The starting design is a 126-residue nanobody that sits against a mostly helical surface of its target, a Nif11 domain-containing protein from a Bdellovibrionales bacterium. It uses all three CDR loops and part of its framework. Every structure and outcome here comes from computation, and nothing has been measured.

Target sequence: MESQSQEQNLSPSPFAVQDFYSELATRVSGYNAKLILDMALIEVGFDFTEVSAEEKKLNCDEAKNLCLELIKQGGPAFQVGKNLYHQIQ

Starting nanobody: QVQLVESGGGLVQAGGSLRLSCAASGRTSSISIMGWFRQAPGKEREIVGAIKWDTGRTYYADSVRGRVTISRDYAQNTVYLQMNSLKPEDTAVYYCAAHRRRDDGVPDDNPLGIYWGQGTQVTVSS

Computed backbone of the complex, before any changes:
Amino acid sequence: MESQSQEQNLSPSPFAVQDFYSELATRVSGYNAKLILDMALIEVGFDFTEVSAEEKKLNCDEAKNLCLELIKQGGPAFQVGKNLYHQIQ
Amino acid sequence: QVQLVESGGGLVQAGGSLRLSCAASGRTSSISIMGWFRQAPGKEREIVGAIKWDTGRTYYADSVRGRVTISRDYAQNTVYLQMNSLKPEDTAVYYCAAHRRRDDGVPDDNPLGIYWGQGTQVTVSS
Repeated sequence: MESQSQEQNLSPSPFAVQDFYSELATRVSGYNAKLILDMALIEVGFDFTEVSAEEKKLNCDEAKNLCLELIKQGGPAFQVGKNLYHQIQ
Repeated sequence: QVQLVESGGGLVQAGGSLRLSCAASGRTSSISIMGWFRQAPGKEREIVGAIKWDTGRTYYADSVRGRVTISRDYAQNTVYLQMNSLKPEDTAVYYCAAHRRRDDGVPDDNPLGIYWGQGTQVTVSS
């Protein structure tokens, strides 16, 4: 029952999109945090235009991909991506 | 490292249409997203929409969905914003933006990886 779905890492992660914003905003202005996050969401192909996107809980694949994108961007985003990635399985 | 030049702004009556263009030059090979933002008087700059450069997939803010279309000319490194059914609330300075992925081994002085044009004024009269 669970084998294929669990191996694809569709399990819930501990994070919503808002948690990424909150972590970025501890390091840069709220405006720049949203800008960084919006660009990262577009890069990974996440549809960020829906109102619920900020409240959306991320599965493990989504959270890992967003973290990896932040790591690739470097600068203030690097540390956020690295720290949050560590907290996902 | 990336220069963006907007054009096409101006004065238009409500209900009218306007097409903005933005040409990118410089280190354009690593541009991954191009898009449009706007800033109305007294407001923060907000996204209007964006296009993922390699796939052509578009994203739009709710406030403009259904009234704007973003397209690209891949060969000319140019992105377009077609605006229809314009409202006075669309009055703003419109900025082109490009998100550049770092290519390994090349320093980037812009830590956000986002480059901006100087903006073009759009004024919608009632």

Residues are numbered sequentially along each chain, not by an antibody scheme. The target offers a hydrophobic strip of L35, I36, M39 and I42, with F48 in a nearby loop. The binder covers these with I33, F37, I47, Y59, H99, L112, I114 and W116. Beside the strip, target E43 takes hydrogen bonds from binder S32 and H99, while binder R101 forms salt bridges with target E43 and E69. Each trial mutates the template, meaning the best binder so far.

What does I33K do in CDR1? Computed binding drops steeply. The isoleucine rests against target I42 and E43, and with lysine there is no reliable prediction of how the binder sits. A positive charge near a glutamate can look attractive, but it probably does not repay the loss of a compact hydrophobic group against I42.

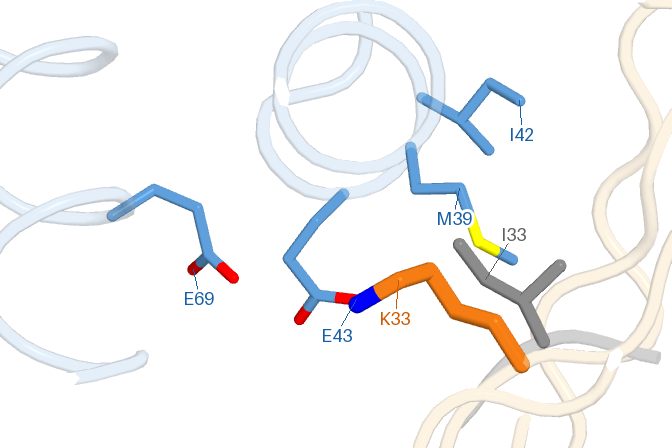
Binder mutation I33K, with the old side chain in gray, the new one in orange, and target M39, I42, E43 and E69 in blue. Dashes in these pictures mark polar contacts in a single prediction; some don't hold up in repeat predictions, and the text doesn't count them.

How does L112Q fare in CDR3? It is expected to hurt. Leucine lies against target N32 and I36, whereas glutamine gives up that packing and hydrogen bonds to the backbone of target G74. Binder R45 also gains a hydrogen bond to target Y31. Polar groups must shed water to pair up, so the new bonds may be worth less than the lost packing.

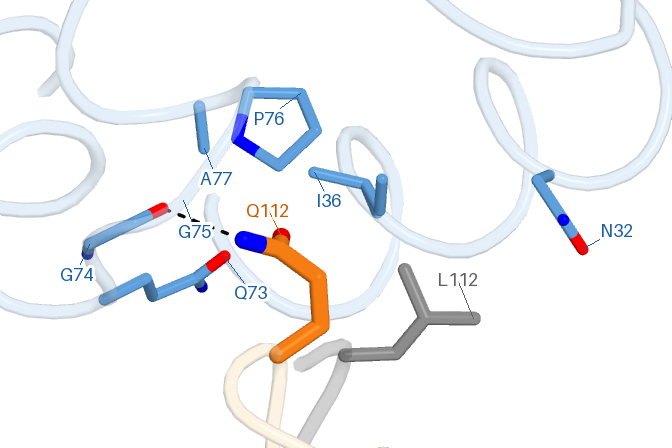
L112Q among target N32, I36, G74 and P76.

What if I33Y, Y59F, L112G and I114G come together? Computed binding goes down. The binder shifts, with its Y33 meeting target M39 and hydrogen bonding to E43, and its F59 keeping target I42 but losing F48. The glycines only graze the helix that binder L112 and I114 cover in the template. Some packing appears elsewhere, but binder S32 and H99 lose their hydrogen bonds to target E43. Stripping away hydrophobic side chains is a plausible cost, though no single mutation can be blamed.

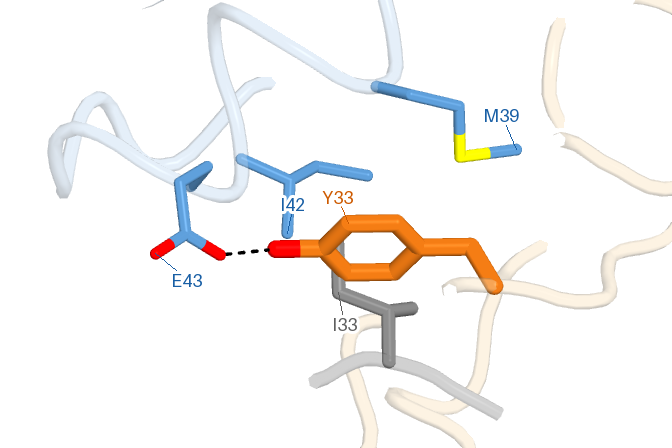
I33Y beside target M39, I42 and E43.

What comes of H99I? Predicted binding is far weaker. Histidine touches target M39 and hydrogen bonds to E43, while the isoleucine variant cannot be placed with confidence. A branched, purely nonpolar side chain may be a poor substitute for a flat, polar ring where the hydrophobic strip meets polar residues.

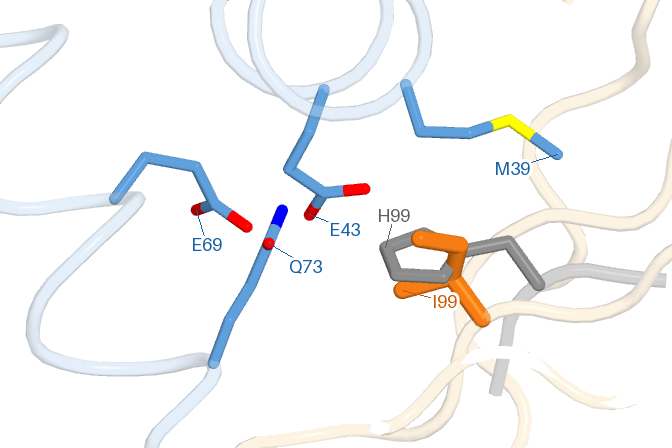
H99I with target M39, E43, E69 and Q73.

How about I33Y with A50S and R57D? The set is expected to hurt badly. In the template, binder I33 leans on target I42 and E43, binder A50 just reaches I42, and binder R57 hydrogen bonds to the backbone of target G45. No dependable arrangement emerges for the mutant. Aspartate cannot donate arginine's hydrogen bond and adds negative charge near an acidic surface, but its share of the loss is unknown.

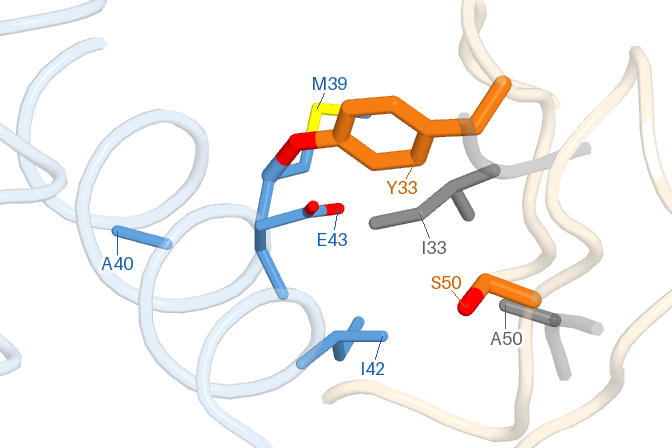
I33Y and A50S near target M39, I42 and E43.

Where do S32Y, R57Q, R101S and R102F take the design? Computed binding falls a long way. The old side chains supply hydrogen bonds to target E43 and G45, salt bridges to E43 and E69, and a faint touch on K72 and Q73. The new ones cannot be assigned contacts because the complex is too uncertain. Disturbing so many polar links at once, including the salt bridges of binder R101, may be the cause.

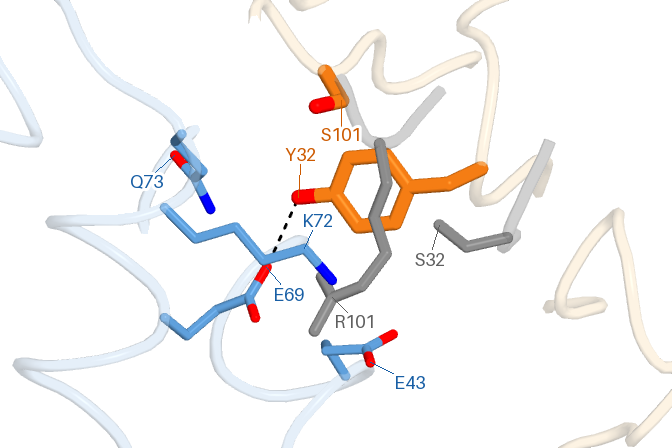
S32Y and R101S with target E43, E69, K72 and Q73.

What does Y59L change in CDR2? Computed binding goes down. Leucine touches target I42 and F48 just as tyrosine does, and the binder even adds contacts elsewhere, to target Y31, I36 and Q73. The contacts do not explain the loss, although a broad ring may simply fit this surface better.

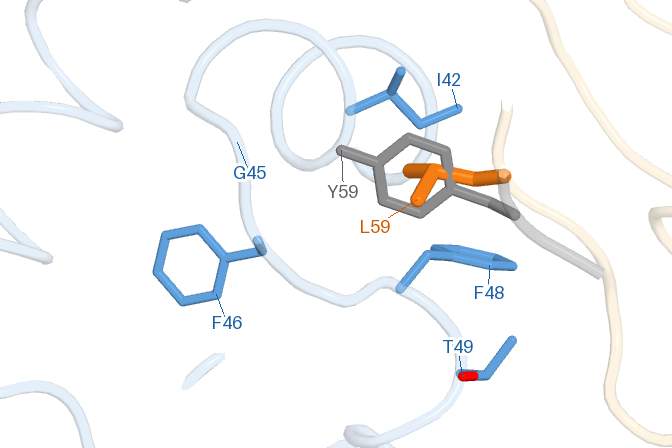
Y59L next to target I42, G45, F48 and T49.

And I114E? This mutation is expected to hurt. Isoleucine covers target L35 and M39. With glutamate the binder sits differently, and the new side chain hydrogen bonds to target S29 and lies against N32. Burying a charge on a hydrophobic strip is costly, which could explain both the move and the decline.

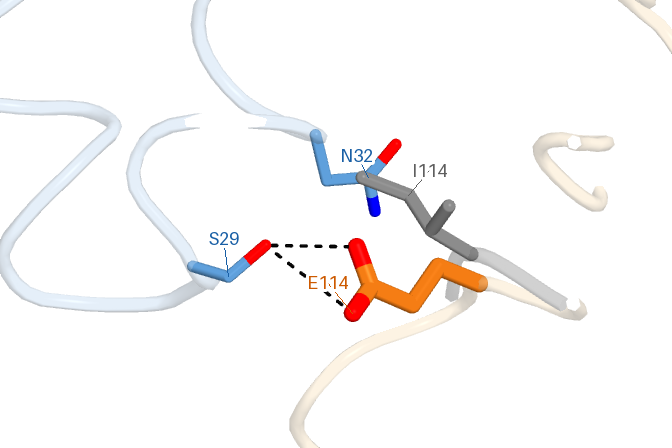
I114E near target S29 and N32, with the old binder laid onto the new pose.

What happens with R102F alone? Computed binding is essentially unchanged, so the starting design remains the template. Arginine only brushes target K72 and Q73, while phenylalanine settles against Q73, G74 and G75, and binder H99 also reaches Q73. Extra contact evidently need not bring a predicted gain. The result also suggests that R102F is not enough to explain the loss in the earlier set containing it.

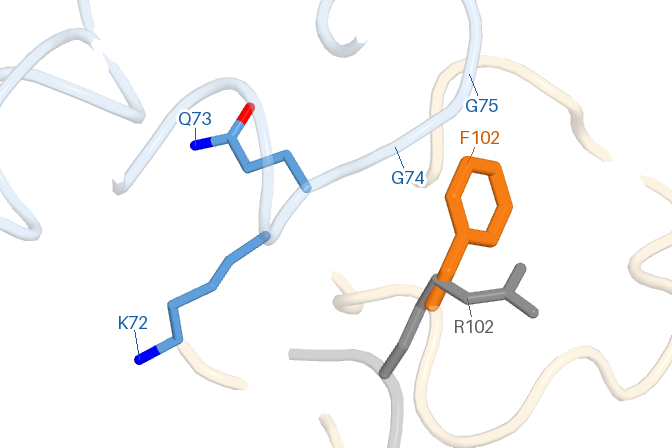
R102F alongside target K72, Q73, G74 and G75.

How does H99Y turn out? Computed binding goes up, and this design becomes the template. Tyrosine keeps histidine's contact with target M39, but trades the hydrogen bond to E43 for packing and a hydrogen bond with Q73. Set beside the isoleucine result, this suggests that the position suits a flat ring with a polar group, able to serve both kinds of neighbor.

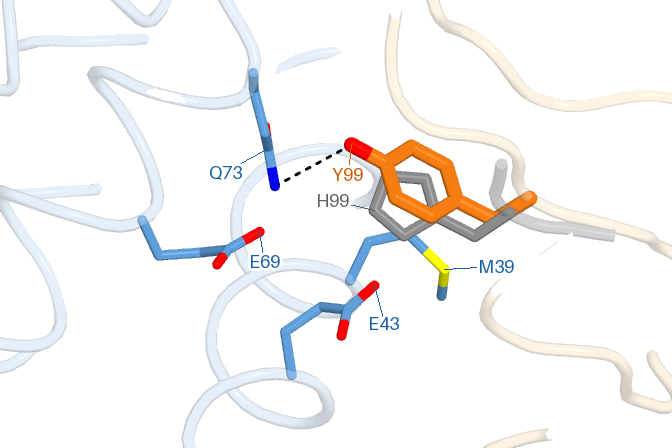
H99Y among target M39, E43, E69 and Q73.

What follows from I33L, Y99R and L112K? Predicted binding falls sharply. In the template these positions cover target N32, I36, M39, I42, E43 and Q73, and the mutant has no trustworthy placement. Putting flexible, charged side chains against I36 and M39 is a likely problem, though the trial does not separate the mutations.

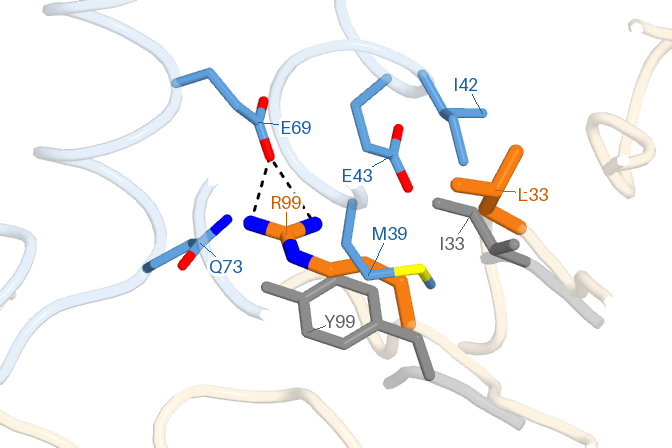
Y99R and I33L with target M39, I42, E43 and Q73.

What about L112H on its own? It is expected to hurt a great deal. Histidine still touches target I36 but loses leucine's contact with N32, a modest change for so large a drop. Together with the glutamine result, it suggests that this spot prefers leucine's shape and nonpolar surface.

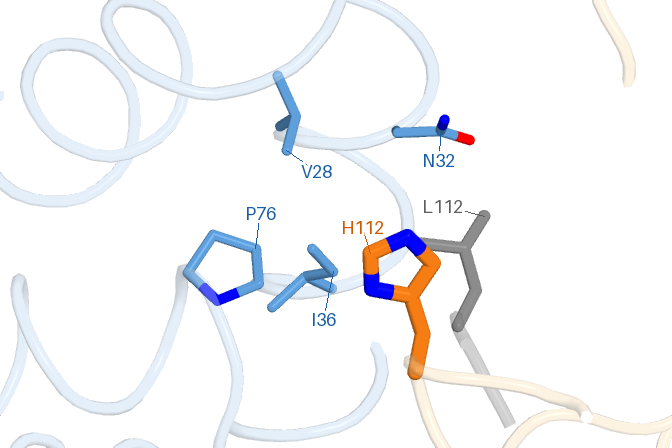
L112H near target V28, N32, I36 and P76.

What do D103K, D104E and P107T do in CDR3? They raise computed binding, and all three join Y99 in the template. None of these positions holds a steady contact with the target before or after. Elsewhere, binder Y59 gains packing with target G45 and binder K52 loses it with target E43, which hardly explains the gain. Altered loop shape or a less negative charge might contribute.

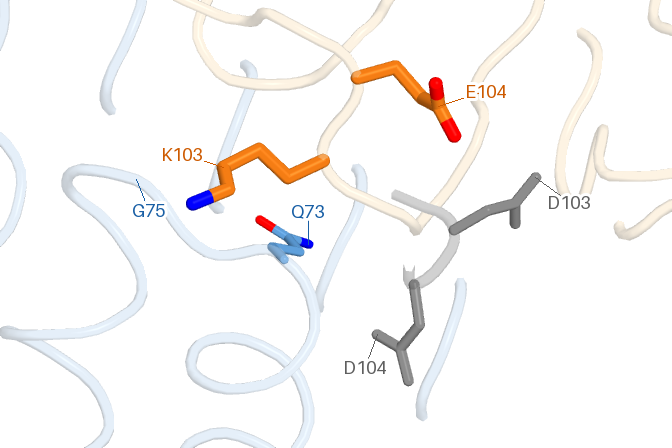
D103K and D104E with target Q73 and G75, the old binder laid onto the new pose.

How do I33L, Y59F, R101G and K103S fare together? Computed binding goes far down. Binder L33 keeps target I42 and E43 but loses M39, and binder F59 keeps target I42 while exchanging G45 for F48 and T49. Binder S103 gains a backbone hydrogen bond to target K72. Glycine at 101, however, removes the salt bridges to target E43 and E69. That seems the likeliest cost, although it is not tested alone.

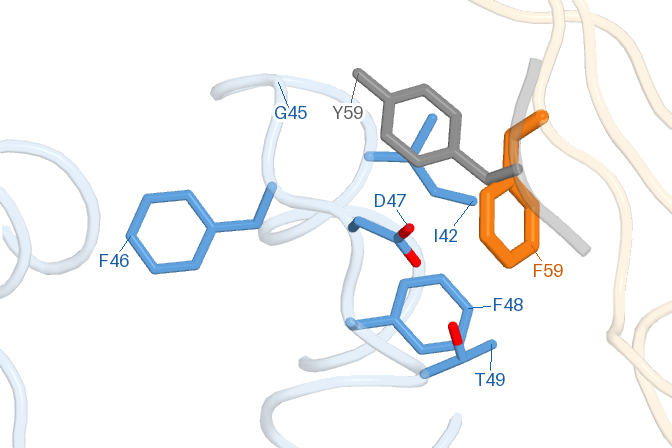
Y59F beside target I42, G45, F48 and T49.

What is the effect of S30G, Y99H, R102G and D108E? The combination is expected to help, and it becomes the template. Where binder R102 has no lasting contact, G102 forms backbone-to-backbone hydrogen bonds with target K72 and Q73, and neighboring binder R101 adds packing against target E43 and Q73. The restored H99 touches target M39 and Q73 without tyrosine's hydrogen bond, and binder S32 loses its bond to target E43. Binder positions 30 and 108 make no steady contact either way. Glycine's flexibility may let the loop lie closer, but the credit belongs to the whole set.

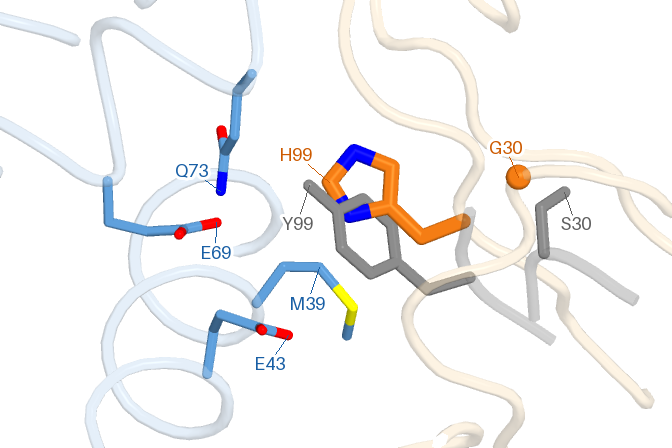
Y99H and S30G with target M39, E43, E69 and Q73.

Where do R101Y, G102Q and L112V lead? Computed binding drops heavily. Binder Y101 hydrogen bonds to target E69 and rests on K72 and Q73, but cannot form arginine's salt bridges. Binder Q102 loses glycine's backbone bonds, and binder K52 loses a salt bridge to target E43. Since V112 retains leucine's contacts with target N32 and I36, the lost polar links are the more visible explanation, though valine's smaller size may also matter.

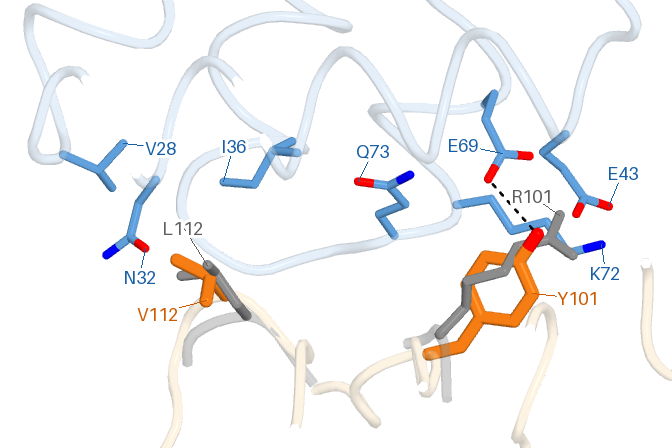
R101Y and L112V with target N32, I36, E43, E69, K72 and Q73.

The best design overall carries S30G, R102G, D103K, D104E, P107T and D108E, with position 99 back at histidine. Its computed binding is far better than that of the starting design, and its interface is predicted with confidence.

Final nanobody: QVQLVESGGGLVQAGGSLRLSCAASGRTSGISIMGWFRQAPGKEREIVGAIKWDTGRTYYADSVRGRVTISRDYAQNTVYLQMNSLKPEDTAVYYCAAHRRGKEGVTEDNPLGIYWGQGTQVTVSS

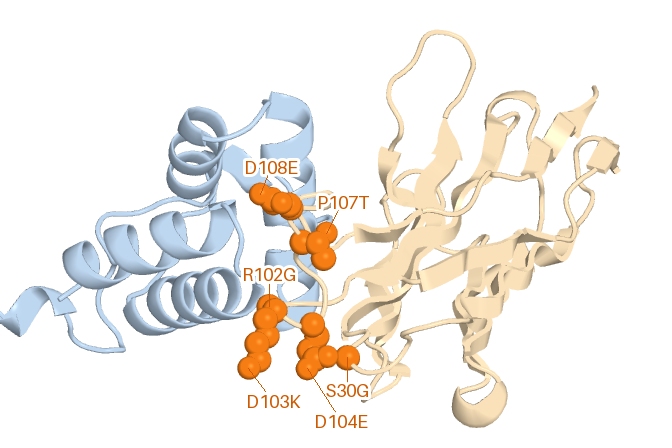
The whole final complex, with the target in pale blue, the binder in pale orange, and side chains that differ from the start as orange spheres.

The predictions favor a binder that keeps the target's hydrophobic strip covered. That means binder I33 over target M39 and I42, binder L112 over target N32 and I36, and binder I114 and F37 over target L35. At binder position 59, tyrosine does better than leucine against target I42 and F48. At position 99, the preference is for a ring with a polar group, histidine or tyrosine, between target M39 and Q73.

Beside the strip, the predictions favor positive side chains, with binder R101 pairing with target E43 and E69 and binder K52 with target E43. The best design also has glycine at 102, bonding to the backbone of target K72 and Q73, though its benefit is seen only in combination. The changes to avoid are charged or polar replacements at binder positions 33, 112 and 114, isoleucine at 99, and combinations that strip away the hydrophobic cover or remove R101.